Q: The target is the DUF6984 domain-containing protein from Acinetobacter vivianii: MKRLLKSGEKDFIFSMLDKINRKDYLSKIFDLVYVNEANDGGMGGLTFFIENNSDFDRSFGEVLVSVEFYDFDKIKVIATLNLDNKNQLYELDIFKVDFSPLSHPLDNSYRIERILD

The starting nanobody is: DVQLVESGGGLVNPGGSLRLSCAASGRTDNIYAMGWFRQAPGKEREFVVAINLGGRPDDAVSLEGRFTISRDNAKNTVYLQINSLRPEDTAVYYCASFKKSYDDEEQILHKFPYWGQGTLVTVSS

A model of the two together, with the target as the first chain:
Amino acid sequence: MKRLLKSGEKDFIFSMLDKINRKDYLSKIFDLVYVNEANDGGMGGLTFFIENNSDFDRSFGEVLVSVEFYDFDKIKVIATLNLDNKNQLYELDIFKVDFSPLSHPLDNSYRIERILD
Amino acid sequence: DVQLVESGGGLVNPGGSLRLSCAASGRTDNIYAMGWFRQAPGKEREFVVAINLGGRPDDAVSLEGRFTISRDNAKNTVYLQINSLRPEDTAVYYCASFKKSYDDEEQILHKFPYWGQGTLVTVSS
Repeated sequence: MKRLLKSGEKDFIFSMLDKINRKDYLSKIFDLVYVNEANDGGMGGLTFFIENNSDFDRSFGEVLVSVEFYDFDKIKVIATLNLDNKNQLYELDIFKVDFSPLSHPLDNSYRIERILD
Repeated sequence: DVQLVESGGGLVNPGGSLRLSCAASGRTDNIYAMGWFRQAPGKEREFVVAINLGGRPDDAVSLEGRFTISRDNAKNTVYLQINSLRPEDTAVYYCASFKKSYDDEEQILHKFPYWGQGTLVTVSS
């Protein structure tokens, strides 16, 4: 179900963009940003909803930034922020490497350990 | 729509090694990860090792250093190398693949797990 981006999620995405010095992407989308939760087994992935998509074949464009952190159960998590084919935020992919749910809501209590190339 | 066939299981002595194979067929586009899980008698299925196939960087994560995953991109096949086998490694080993797709109408990302039938590894005591 479509919902507003939560403040914790926004803070975490901001931290990802800060690591690559690209906070300029925040200004493009964060006024009333709507997301859908991914059907990913509770890992916390998001897709960024766009309202006026009728004439636009939206598709994956490129990876903007990918980071590594550890969940509170010590399992590695890879978060990847992707852009669509019009350079807008497309998805936040959360890959917890044992495929279990993220143990807490995504926010800045999670510490980014490194940027992945 | 994805079919996974594991092979290479069998009886081995403690301290030995095994190499398990998992071949994926069918609709193998958009597989973003493959991995191995195991289930010992009376225990829940547990993660062993996985590799990210479609992302960057290629990142393999394992339960411990005795387990190594590798892949053959040309054959849609991943391998599990198990070294220094111990009796507690006795389990059915399952291959898993994970597909990712975007539903344009709902604008929702879906991740779908697919499982193989398993291959039995028995380490003699």

A: All structures and binding outcomes here are predictions, with no measurements behind them.

Q: Numbering sequentially, binder H110 in CDR3 touches and hydrogen-bonds to target N39. What does H110V do?

A: Predicted affinity falls. Valine still touches N39 but cannot make that hydrogen bond, a likely cost.

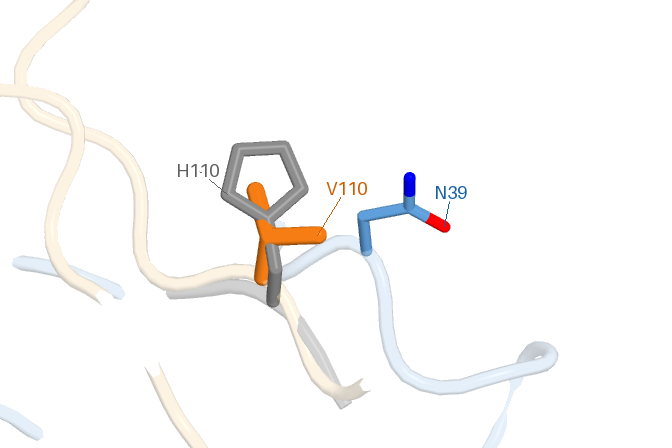
H110V beside target N39, with the old side chain gray, the new one orange and target residues blue. Only one of the repeated predictions is pictured each time, with dashes for its possible hydrogen bonds; the text counts only contacts that most of the models share.

Q: And R56S/K100R/Y102E? R56 contacts target D117, K100 forms salt bridges with target E91 and D93, and Y102 meets target T47, R58 and Y90.

A: Predicted affinity is far lower, and no reliable pose emerges. Added negative charge may suit this acidic surface poorly.

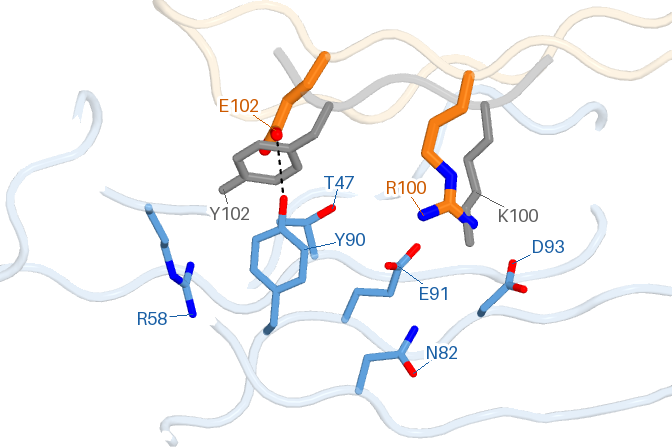
Y102E and K100R near target T47, Y90, E91 and D93.

Q: What about D58Y/F98L/H110V? D58 in CDR2 has no steady partner, F98 touches target F99, and H110 bonds to target N39.

A: Predicted affinity rises sharply, making this the baseline. Y58 lies against target K76, I78, F95 and V97, L98 reaches target F95 and F99, and V110 grazes N39. Since H110V alone is unfavorable, hydrophobic packing by one or both other substitutions probably explains the gain.

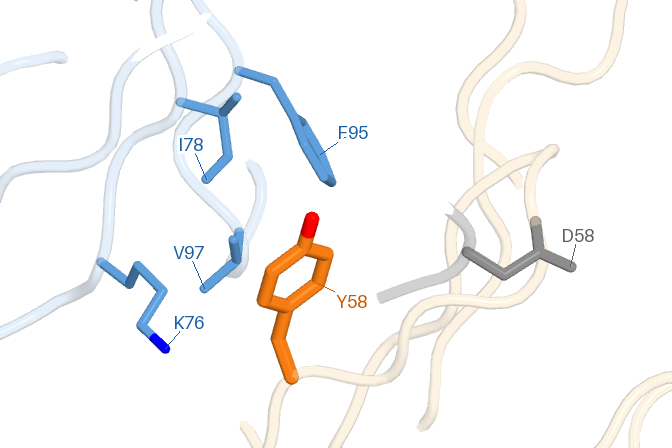
D58Y near target K76, I78, F95 and V97, with the old binder overlaid on the new pose.

Q: How does Y32R/L98F/I108W fare? Y32 in CDR1 touches target F95, L98 target F95 and F99, and I108 target N36 and A38.

A: It is much less likely to bind, by the model, and its placement is uncertain. Charge and extra bulk may disrupt the packing.

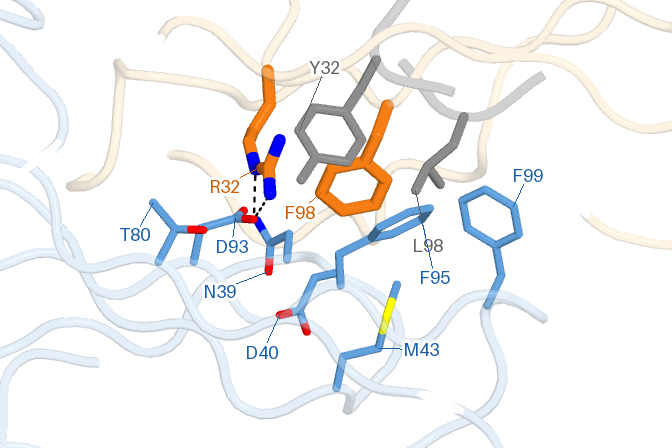
L98F and Y32R near target D93, F95 and F99.

Q: N52 in CDR2 has no steady target contact. What about N52T?

A: Predicted affinity is about the same, so the baseline stays. Threonine touches target F95, apparently adding little.

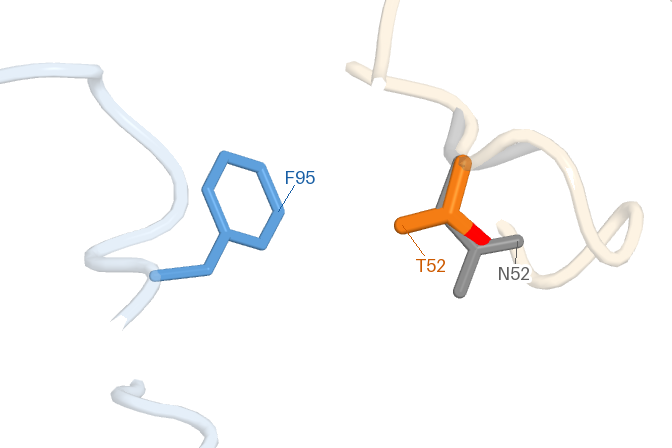
N52T beside target F95.

Q: And K111Q? K111 pairs with target D93, touches target D40, and hydrogen-bonds to the target backbone at N39 and I94.

A: This is predicted to diminish binding greatly. Glutamine keeps the N39 and D40 contacts but loses the salt bridge and I94 bond, while binder L109 also loses contacts. The positive charge seems important.

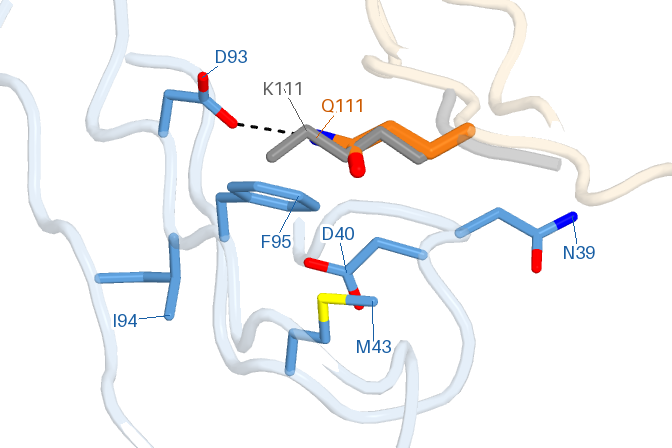
K111Q near target N39, D40, D93 and I94.

Q: Next is G35Y/I108L/V110S. G35 in CDR1 grazes target F99, I108 touches target N36 and A38, and V110 brushes target N39.

A: Predicted affinity falls steeply, with no dependable pose. Tyrosine may not fit in glycine's space, though this round cannot isolate that.

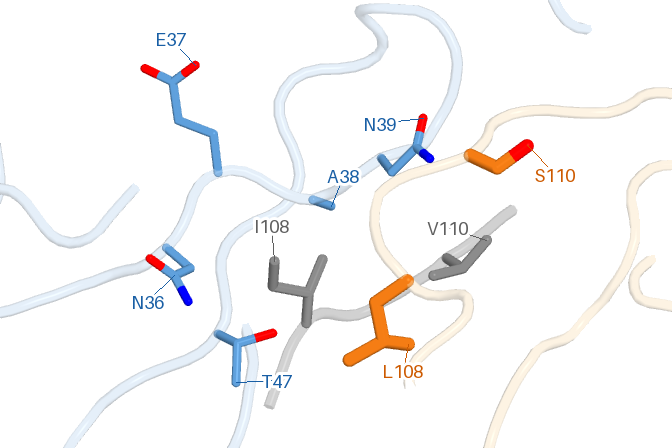
I108L and V110S overlaid on the earlier pose, near target N36, A38 and N39.

Q: What of Y32V/K111Y/P113I? Y32 touches target F95, K111 pairs with target D93, and P113 skims target F99.

A: Predicted affinity is much lower. V32 loses steady contact, Y111 hydrogen-bonds to D93 and reaches target M43, and I113 rests on F99. These gains probably cannot replace the aromatic contact and salt bridge.

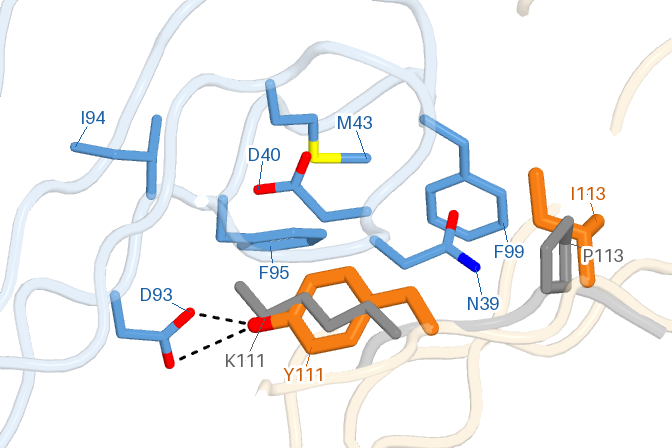
K111Y and P113I near target M43, D93 and F99.

Q: And L53R/Y102R/Q107N? L53 has no steady partner, Y102 touches target T47 and Y90, and Q107 touches target F49.

A: By the model, binding is far less likely. Without a trustworthy pose, contacts cannot explain why.

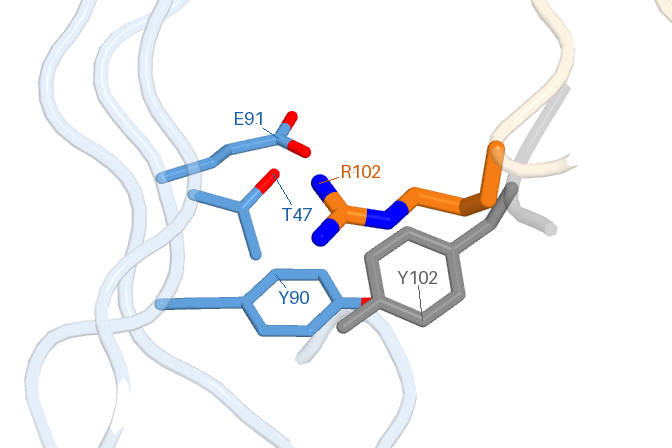
Y102R overlaid on the earlier pose, near target T47, Y90 and E91.

Q: Binder E106 hydrogen-bonds through its backbone to target N36. Does E106V matter?

A: Predicted affinity hardly changes, and the baseline stays. Valine keeps the bond, which needs no particular side chain.

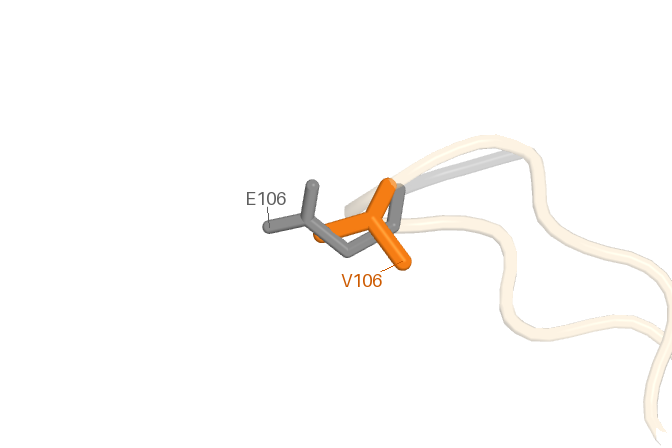
E106V, with no target residue close enough to draw.

Q: What about S97D/E106D/I108F/V110I? S97 grazes target F99, E106 bonds to target N36, I108 touches target N36 and A38, and V110 brushes target N39.

A: Predicted affinity drops sharply. D97 has no steady contact, D106 only skims target N36 and F49, F108 keeps just A38, and I110 meets target D40. Binder A96, Y102 and Q107 also lose packing, suggesting a poorer CDR3 fit.

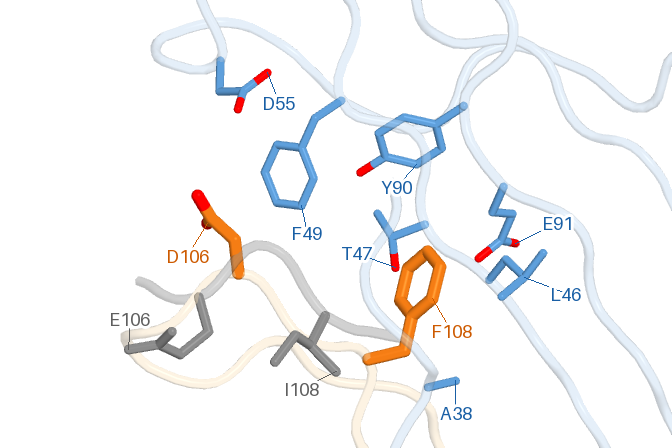
I108F and E106D near target A38, T47 and F49.

Q: And Y32F/Y102S/I108N/L109V? Y32 touches target F95, Y102 target T47 and Y90, and I108 target N36 and A38. L109 sits against target A38, E91 and D93, its backbone bonding to target N39 and T47.

A: The set is predicted to diminish binding severely, leaving the pose unresolved. Smaller or more polar CDR3 side chains may sacrifice too much packing.

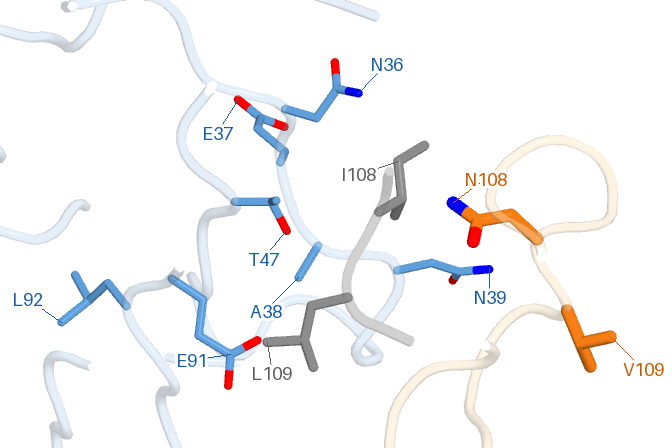
L109V and I108N overlaid on the earlier pose, near target N36, A38 and E91.

Q: What does G35L do alone, where glycine just reaches target F99?

A: Predicted affinity is far lower. Leucine touches target F95 and F99, but binder Y32 and A33 lose F95, and framework F47 loses target D98. Bulk here probably displaces neighboring contacts, consistent with the round containing G35Y.

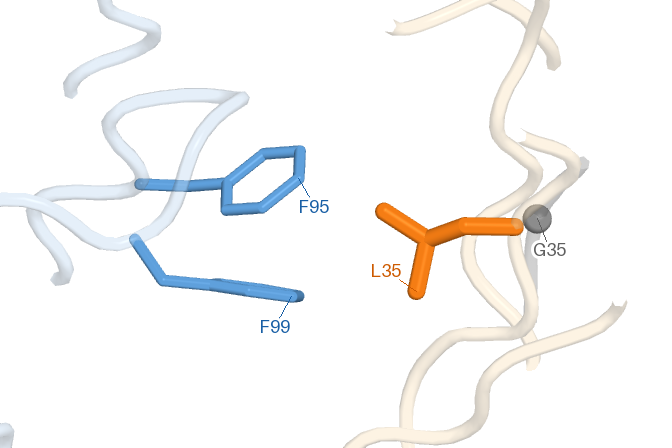
G35L near target F95 and F99, with the old binder overlaid on the new pose.

Q: Binder Q107 rests against target F49. What about Q107G?

A: It is predicted to boost binding and joins the baseline. Glycine merely grazes target T47, but Y102 trades T47 for a hydrogen bond to target E91, and Y32 reaches target D93. The loop may settle better without this side chain.

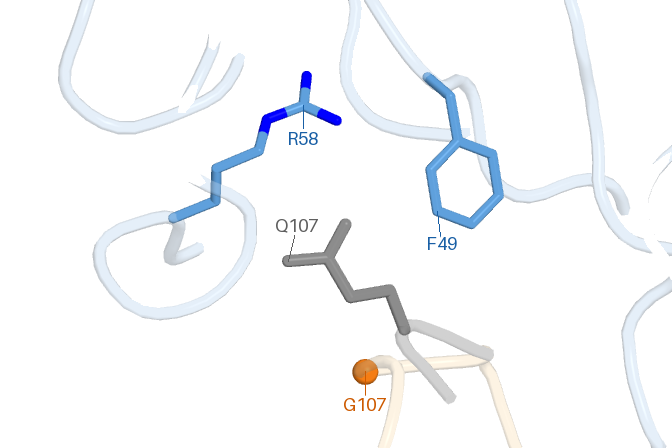
Q107G near target F49 and R58.

Q: And N52T/P57T/Y102H/E106T? N52 and P57 lack steady partners, Y102 contacts target Y90 and E91, and E106 hydrogen-bonds to target N36.

A: Predicted affinity is higher, so all four carry forward. T52 touches target F95, T57 has no steady contact, H102 keeps Y90 and the E91 bond, and T106 skims target F49. N52T alone was neutral earlier, and the contacts reveal no single cause.

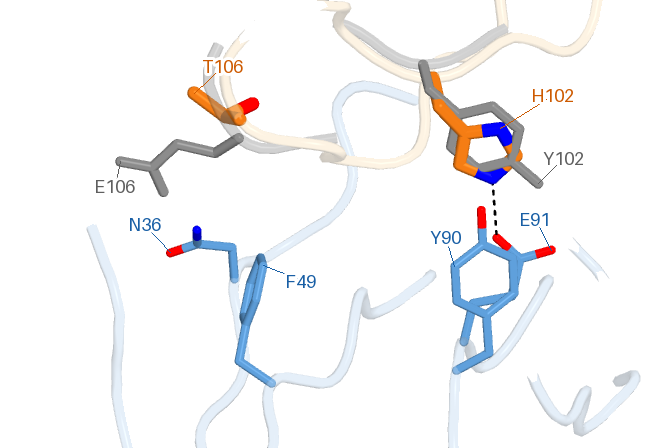
Y102H and E106T near target N36, F49, Y90 and E91.

Q: How about Y58P/K100N/G107L/I108S? Y58 covers target K76, I78 and V97, K100 pairs with target E91 and D93, G107 grazes target T47, and I108 touches target N36 and A38.

A: Predicted affinity plunges, and the binder cannot be placed reliably. Removing a ring, a charge and glycine's flexibility together plausibly undermines both loops.

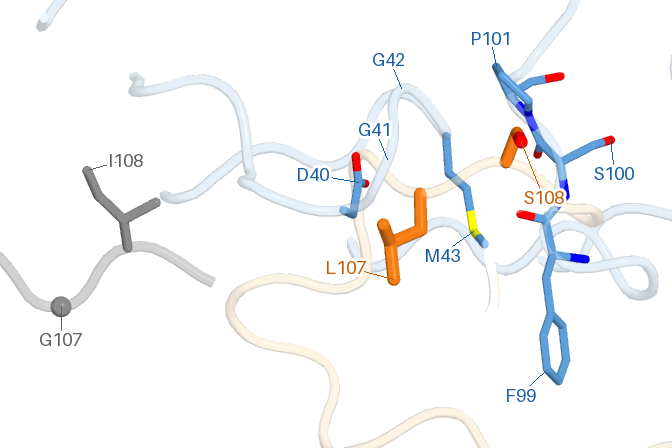
I108S and G107L overlaid on the earlier pose, with target D40, M43 and F99.

Q: And T52I/L109P/K111R? T52 touches target F95, L109 target A38, E91 and D93, and K111 bonds to target N39, D93 and I94.

A: Predicted affinity falls. I52 keeps F95, P109 touches target A38 and T47 but leaves E91 and D93, and R111 pairs with both acids while losing the I94 bond. Binder K100 loses E91, so arginine may compete with it, though proline could also contribute.

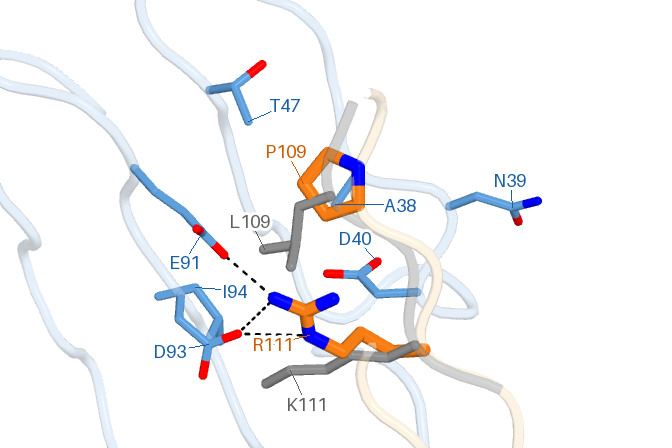
K111R and L109P near target A38, T47, E91 and D93.

Q: Which design is best overall?

A: The one carrying N52T/P57T/D58Y/F98L/Y102H/E106T/Q107G/H110V, with far higher predicted affinity than the start and a confidently modelled interface: DVQLVESGGGLVNPGGSLRLSCAASGRTDNIYAMGWFRQAPGKEREFVVAITLGGRTYDAVSLEGRFTISRDNAKNTVYLQINSLRPEDTAVYYCASLKKSHDDETGILVKFPYWGQGTLVTVSS

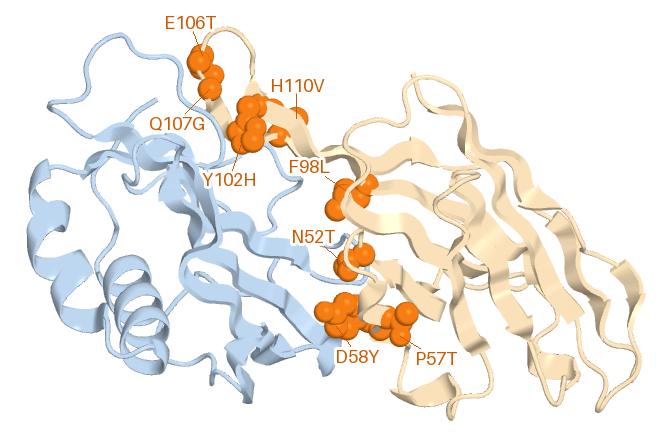
The final complex, with the target pale blue, the binder pale orange and substituted side chains as orange spheres.

Q: What does this target want from a binder?

A: The predictions favor hydrophobic cover for target I78, F95, V97 and F99, supplied by binder Y32, Y58, L98 and framework F37 and F47. They favor lysines at binder 100 and 111 facing target E91 and D93, and a hydrogen-bonding ring at 102 beside target Y90. Aliphatic binder residues I108 and L109 cover target A38, while the backbones of 109 and 111 pair with target N39.

They also favor glycine at binder 35 and 107, and tolerate some variation at 52 and 106. They disfavor bulk at 35 and loss of the positive charge at 111. Every variant replacing I108 fares poorly too, though always alongside other substitutions.